Minibinder design against an OmpH family outer membrane protein from the FCB group

Target sequence: MTRCRLFYVALSLALTGIASTAGAELKLGYIDSQKILDQYKPYQDALREFNRYEDEIEREMSTMQNDLAKMQDTYERQSLLLSDKRKKEEQQAIMKKQQELQRFVQDATSPQGRLARKTAELSEPIIQTVNAVIKQVAEDEGFDFVLNSTALAYAKEAHDLTDKVLEALAKDLETKAKTEGP

Starting binder sequence: MSIEEIKKKIEIAIKYLESLIEIAEKNIGEFESFEDYQITMFGLRLARDSLANLYKKLEKEEK

The two are predicted to dock like this:
């Protein structure tokens, strides 16, 4: 949650000047983003897809680890019976498998790797849709500024837009279902 | 504080938020979870968009 502190700092710097504007009143709203995501089915579907993708990577890694362990065990059991040439060949095969495993893990977990790319792919449409719906709800209800509730130490319940956003998201899903059809 | 000074502070805050968004997008692997990334990006973009809307509102009031 260290990243939330940077958000709070940036926000408080912006707000210090706004509070002193003469004759202009700002209407602030807030939303509970965890509640929205918990009840927004496309997010829940994306989370399940990500978990399935992560599980696939874990299974591939486990298979490679098990293959490497079998190669090492076989070598240990047979090494006294192998020629020097044969020992070198088996050791090179083991080393190659270790390098393949290391490359697989780096490709999956690097900042530009498979997991990061999958996160970006699944997150982008959800972030765009939810933010667009919040903006529309804020405009319709006359709110000038909308914050995530985790950014607030205290907030009036009357300015909580969470349920209205959830209703608008549900309506957006109905519209998309009709246009995509069976 | 003048409208010009307020607009300048808003611009600085928007640029700062945009830099945080870029850092987060380039470092997705640093987040603890899929959900943590979503919540963080959601909050950052919402704050930036709200500030941009306010800036636009202040420009209209100058005219």
């Amino acid at each position: 949650m260290t990243r939330c502190r940077l958000f709070y700092v940036a926000l408080s710097l912006a707000l210090t000047g706004i509070a002193s504007t003469a004759g202009a009143e700002l209407k602030l709203g807030y939303i509970d983003s965890q509640k929205i995501l918990d009840q927004y089915k496309p997010y829940q579907d994306a989370l399940r897809e990500f978990n399935r993708y992560e599980d696939e990577i874990e299974r591939e890694m486990s298979t490679m680890q098990n293959d490497l362990a079998k190669m090492q065990d076989t070598y240990e059991r047979q090494s006294l019976l192998l020629s020097d040439k044969r020992k070198k060949e088996e050791q090179q095969a083991i080393m190659k498998k270790q390098q393949e495993l290391q490359r697989f893990v780096q490709d999956a977990t690097s900042p530009q790797g498979r997991l990061a790319r999958k996160t970006a792919e699944l997150s982008e449409p959800i972030i765009q849709t939810v933010n667009a719906v919040i903006k529309q709800v804020a405009e319709d209800e006359g709110f000038d500024f909308v914050l995530n509730s985790t950014a607030l130490a205290y907030a009036k319940e009357a300015h909580d837009l969470t349920d209205k956003v959830l209703e608008a998201l549900a309506k957006d899903l109905e519209t998309k279902a009709k246009t995509e059809g069976p | 504080m003048s409208i010009e000074e307020i607009k300048k502070k808003i611009e600085i805050a928007i640029k700062y938020l945009e830099s945080l968004i870029e850092i987060a997008e380039k470092n997705i692997g640093e987040f603890e979870s899929f959900e943590d990334y979503q919540i963080t990006m959601f909050g950052l973009r919402l704050a930036r968009d709200s500030l941009a809307n306010l800036y636009k509102k202040l420009e209209k009031e100058e005219k």

All structures and binding effects described here are computed, and none has been measured.

Design 1. The starting binder is the first reference, and the change is Gln38 to Ile, in its second helix. The glutamine lies against target Tyr43 and Ser123 and hydrogen bonds to the serine. Computed binding goes up by a large margin, and this design becomes the reference. Ile38 gives up the hydrogen bond but keeps both neighbors and adds target Leu37 and Ile127, while binder Phe42 shifts toward Ile127 and away from target Asn131 and Ile134. The site is largely hydrophobic, so a branched nonpolar side chain probably suits it better than an amide, which is costly to remove from water.

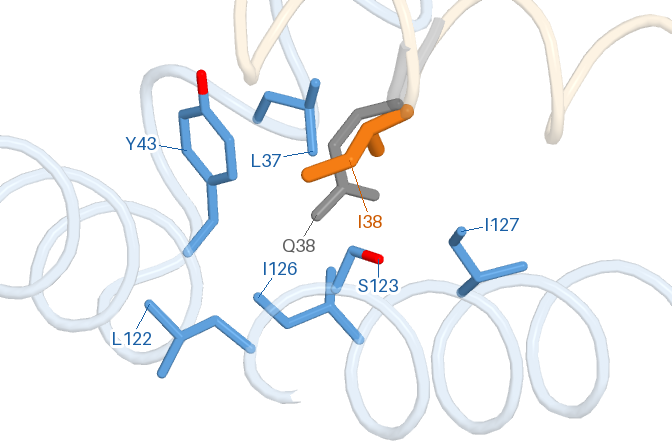
Gln38 to Ile beside target Leu37, Tyr43, Ser123 and Ile127, with the old side chain in gray, the new one in orange and target residues in blue. Here and below, any dashes link polar atoms that lie close in one sampled model; the discussion ignores those that don't recur across predictions.

Design 2. Lys26 changes to His in the first helix, and Thr40 to Val in the second. The lysine only grazes target Pro111 and Gln112, and the threonine only grazes target Arg3. Computed binding stays about level, so the reference stands. His26 makes a backbone hydrogen bond to Gln112, and Val40 has no lasting contact with the target. Both positions seem too peripheral for these changes to matter much.

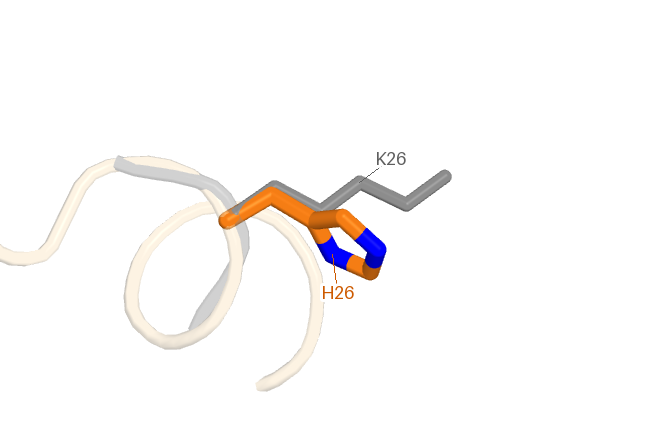
Lys26 to His, with no target residue near enough to be drawn.

Design 3. Two changes fall in the second helix, Ala47 to Pro and Leu51 to Phe. In the reference, the alanine touches target Phe7 and the leucine touches target Phe145. Computed binding goes up, and both changes are carried forward in a new reference. Pro47 sits against Phe145 and Leu147 on a target strand. Phe51 keeps Phe145 and reaches Ala14, Leu15 and Ile18 on a target helix, while binder Leu20 picks up Phe7. Fuller coverage of this nonpolar surface may explain the gain, even though proline usually strains a helix, but neither change can be credited separately.

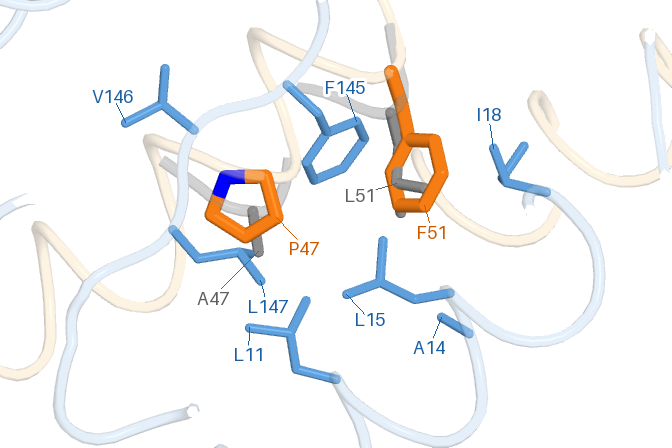
Leu51 to Phe and Ala47 to Pro, with target Ala14, Leu15, Ile18, Phe145 and Leu147 among the residues shown.

Design 4. Leu17 changes to Tyr in the first helix, and Asp36 to Gly in the second. The leucine rests on target Leu11, while the aspartate has no stable target partner. There is little difference in computed binding, and neither change is kept. Tyr17 lies against target Phe7 and hydrogen bonds to its backbone, and Gly36 stays out of contact. The tyrosine may simply trade one adequate contact for another.

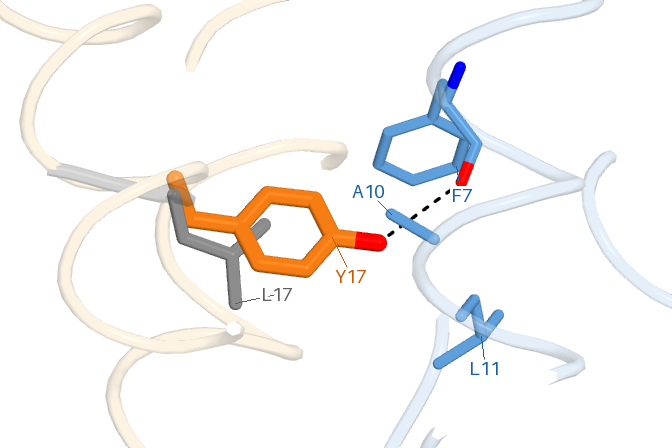
Leu17 to Tyr near target Phe7, Ala10 and Leu11.

Design 5. The single change is Asp49 to Leu, in the second helix, where the aspartate hydrogen bonds to target Asn131. Computed binding goes down, and the reference keeps Asp49. The leucine leans on target Lys135 instead, and contacts are lost between binder Ile39 and target Gln34 and between binder Pro47 and target Leu147. A nonpolar side chain is probably a poorer match than a carboxylate for a polar spot with a lysine nearby.

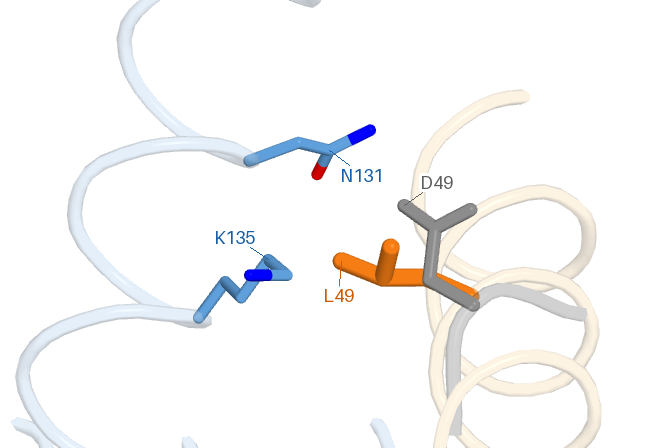
Asp49 to Leu beside target Asn131 and Lys135.

Design 6. Glu35 changes to Asn and Asn53 to Ala, both in the second helix. The glutamate hydrogen bonds to target Gln34, touches target Tyr43 and sits near the like charge of target Asp38; Asn53 makes no persistent contact. The pair leaves computed binding essentially unchanged and is not adopted. Asn35 removes the charge and hydrogen bonds to Gln34 and Tyr43, while Ala53 remains off the target. Binder Asp49 also loses its bond to target Asn131. Any relief from repulsion appears small or offset.

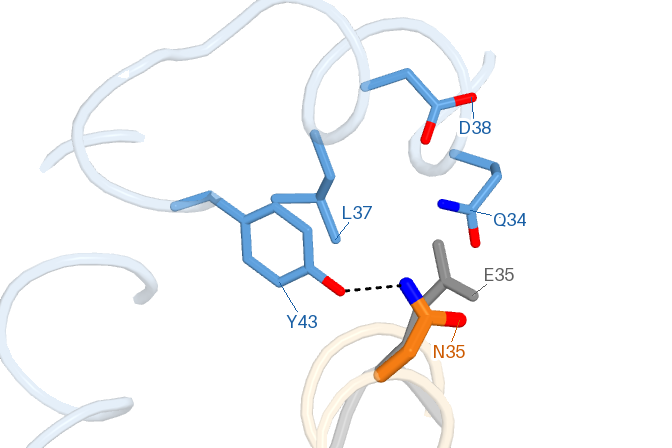
Glu35 to Asn near target Gln34, Leu37, Asp38 and Tyr43.

Design 7. Glu11 changes to Leu in the first helix, and Phe42 to Ile in the second. The glutamate has no regular contact with the target, while the phenylalanine touches target Leu37, Ile127 and Val130. Computed binding goes up, making this the reference, with both changes retained. Leu11 is also out of contact, and Ile42 keeps only Val130. The bond from binder Asp49 to target Asn131 disappears here too, so it seems dispensable. The contacts do not explain the gain, and either change could be responsible.

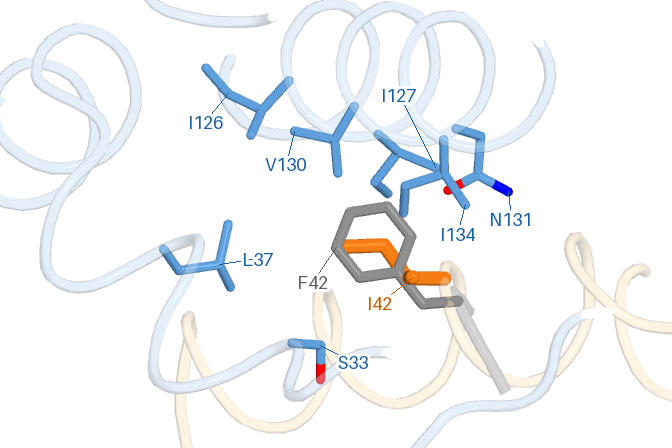
Phe42 to Ile, with target Leu37, Ile127, Val130 and Ile134 among the surrounding residues.

Design 8. Glu35 changes to Gln on its own. In this reference, the glutamate touches target Tyr43 and remains close to target Asp38. Computed binding holds steady, and Glu35 stays. The glutamine keeps the Tyr43 contact and hydrogen bonds to that tyrosine and to target Gln34. Because it removes the charge at nearly the same size, the result suggests that repulsion from Asp38 costs little, perhaps because water screens it.

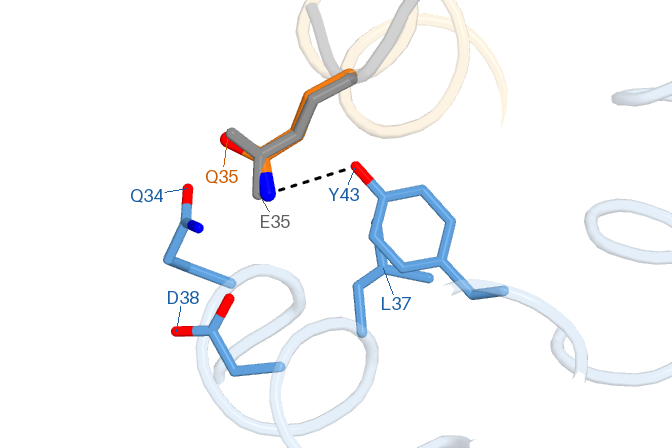
Glu35 to Gln beside target Gln34, Leu37, Asp38 and Tyr43.

Design 9. Glu35 to Gln is paired with Asn53 to Ser. The glutamate is next to target Tyr43 and Asp38, and the asparagine has no settled partner. No appreciable shift in computed binding follows, and the reference is retained. Gln35 again hydrogen bonds to target Gln34 and Tyr43. Ser53, like the earlier alanine, does not engage the target, which probably accounts for the tolerance at this position.

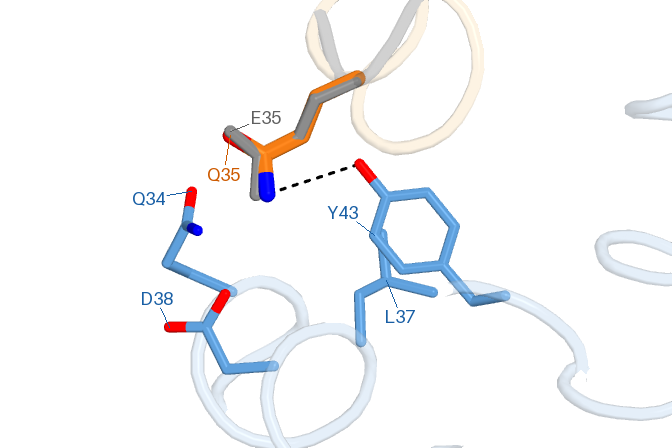
Glu35 to Gln, from the design that also has Ser53, with target Gln34, Asp38 and Tyr43.

Design 10. Lys26 changes to Glu, reversing the charge of a side chain that only brushes target Pro111 and Gln112. Computed binding is much the same, so the lysine remains. Glu26 just reaches Pro111, and a few nonpolar contacts elsewhere drop away, including those of binder Leu17 and Pro47 with target Phe7. Charge seems to matter little beside this target loop.

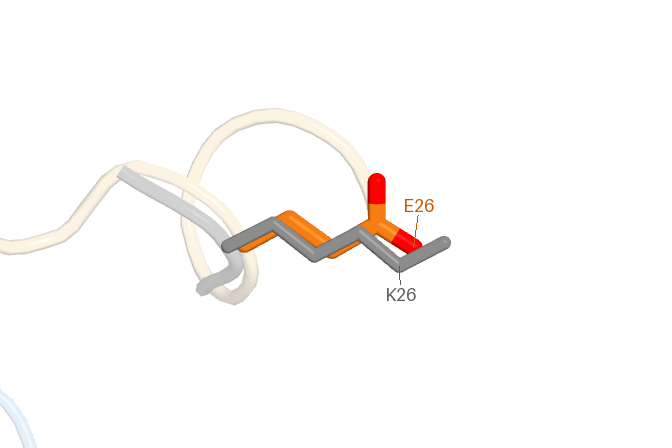
Lys26 to Glu, with no target residue within drawing range.

Design 11. Lys26 to Glu and Glu35 to Gln are made together. The lysine skims target Pro111 and Gln112, and the glutamate lies by target Tyr43 and Asp38. As with each change alone, computed binding hardly moves, and the reference stands. Glu26 lightly touches Gln112. Gln35 rests on Tyr43 without its earlier hydrogen bonds, which suggests that those bonds are weak or intermittent.

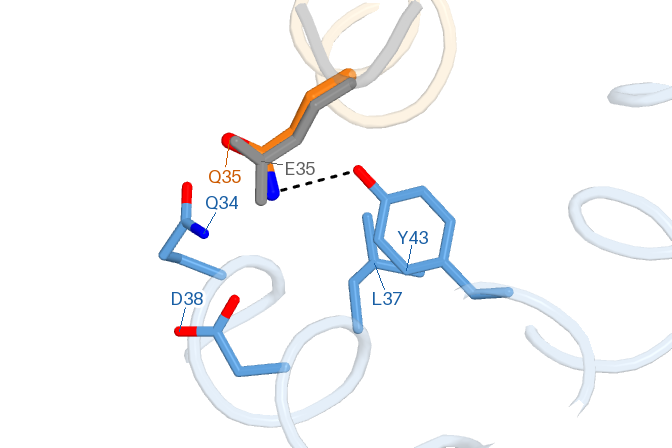
Glu35 to Gln, from the design that also has Glu26, with target Gln34, Asp38 and Tyr43.

Design 12. Ile39 changes to Gln and Leu46 to Tyr, both in the second helix. The isoleucine contacts target Gln34, and the leucine nestles among target Ile31, Ile134 and Val146. With this pair computed binding goes down, and both changes are dropped. Gln39 makes only glancing contact with target Gln34 and Leu37. Tyr46 keeps the leucine's neighbors, adds target Leu147 and Asn148, and hydrogen bonds to the Asn148 backbone. Binder Phe34 and Glu35 both lose target Tyr43. The larger ring may displace the helix, or the glutamine may weaken its local packing; the design does not separate these possibilities.

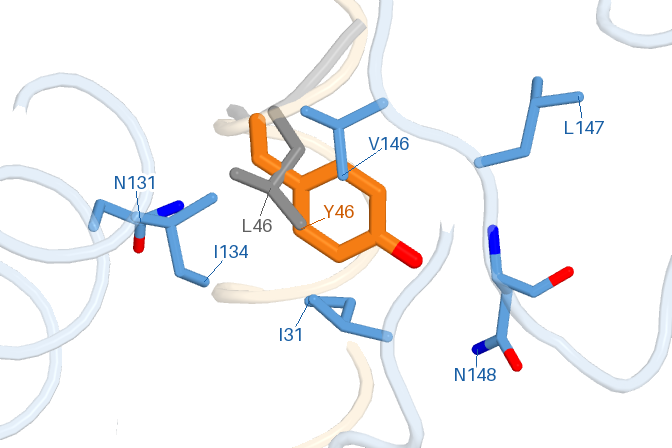
Leu46 to Tyr among target Ile31, Ile134, Val146, Leu147 and Asn148.

Design 13. Ile6 changes to Glu in the first helix, and Phe34 to Tyr in the second. The isoleucine touches target Thr21, and the phenylalanine occupies a pocket of target Tyr43, Ala46, Leu47, Phe50, Thr119 and Leu122. Computed binding goes down, leaving the reference in place. Glu6 loses steady contact with the target. Tyr34 keeps the pocket contacts, adds target Ser123 and hydrogen bonds to the backbone of Leu122 and Ser123. Burying a hydroxyl in this mostly nonpolar pocket may cost more than those bonds return, though Glu6 could also contribute.

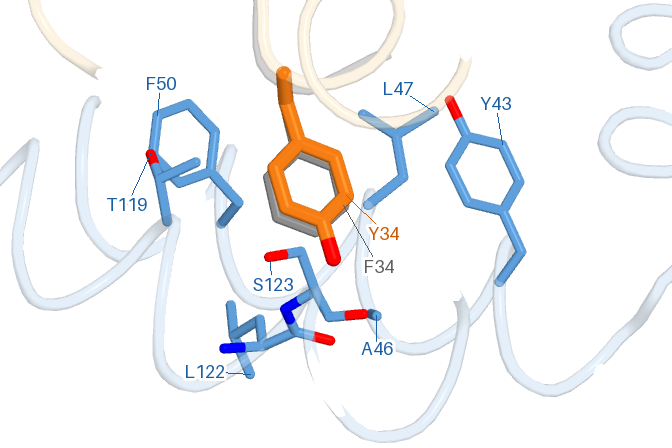
Phe34 to Tyr, surrounded by target Tyr43, Ala46, Leu47, Phe50, Thr119, Leu122 and Ser123.

Design 14. Leu17 changes to Phe in the first helix, where the leucine now lies against target Phe7. The effect on computed binding is negligible, and Leu17 is kept. Phe17 touches both Phe7 and target Ala10. Together with the earlier tyrosine, this suggests that the site accepts an aromatic ring but gains little from it.

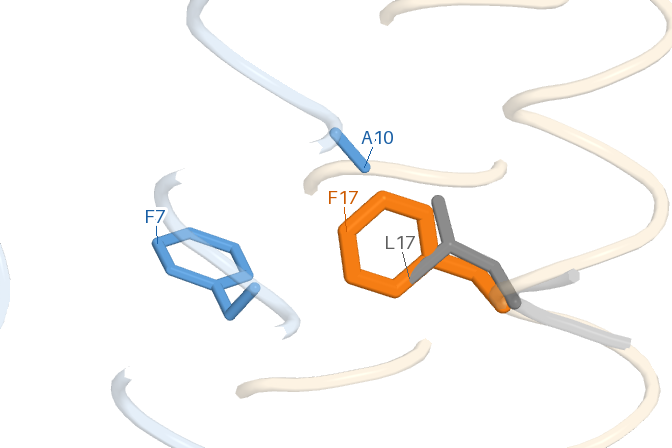
Leu17 to Phe next to target Phe7 and Ala10.

Design 15. Ile6 changes to His in the first helix, and Gly43 to Thr in the second. The isoleucine contacts target Thr21, and the glycine scarcely meets target Asn148. Computed binding ends up about where it was, and neither change is taken. His6 leaves Thr21 and only grazes target Ser20, while Thr43 touches target Phe7 and Asn148 and hydrogen bonds to the latter. Both effects may be small, or they may cancel. If the Thr21 contact is minor, Tyr34 is the likelier cause of the decline in design 13, but no design isolates it.

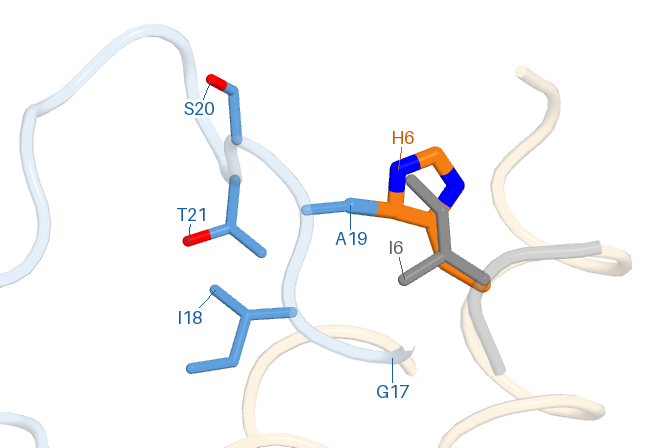
Ile6 to His near target Ile18, Ser20 and Thr21.

Design 7 is the best overall, with computed binding far above that of the starting binder. It carries Glu11 to Leu, Gln38 to Ile, Phe42 to Ile, Ala47 to Pro and Leu51 to Phe.

Final binder sequence: MSIEEIKKKILIAIKYLESLIEIAEKNIGEFESFEDYIITMIGLRLPRDSFANLYKKLEKEEK

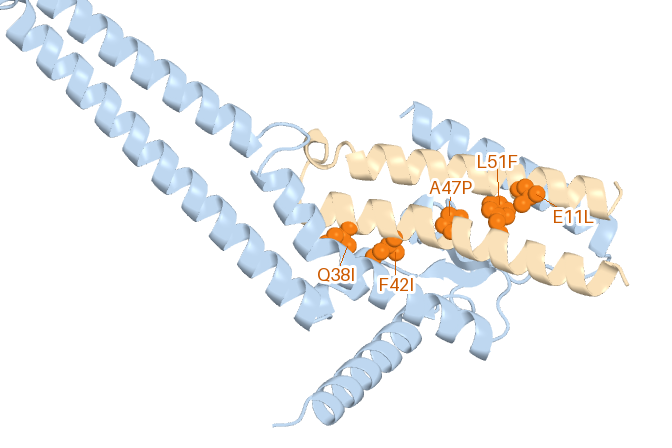
The whole final complex, with the target in pale blue, the binder in pale orange and side chains that differ from the start as orange spheres.

Against this target, the predictions favor a mostly nonpolar face on the binder's second helix. The clearest preference is for isoleucine over glutamine at position 38, against target Leu37, Tyr43 and Ile127. Phe34 fills the pocket around target Phe50 and Leu122, and Leu46 meets target Ile31, Ile134 and Val146. Pro47 and Phe51, favored as a pair, cover the surface around target Phe145. Ile42, against target Val130, is favored in combination with Leu11.

Other contacts in the final model are not tested by any change. Binder Ile28 and Tyr37 rest near target Thr119, binder Ser50 hydrogen bonds to the backbone of target Val146, and binder Arg45 and Lys57 form salt bridges with target Glu124 and Asp144, respectively.

The predictions are largely indifferent to the changes tried at binder positions 17, 26, 35 and 53. They disfavor leucine in place of Asp49 and argue for caution with tyrosine at 34 or 46, although each tyrosine comes with a second change. None of the designs that add hydrogen bonds improves computed binding, so a good nonpolar fit appears to be the better guide.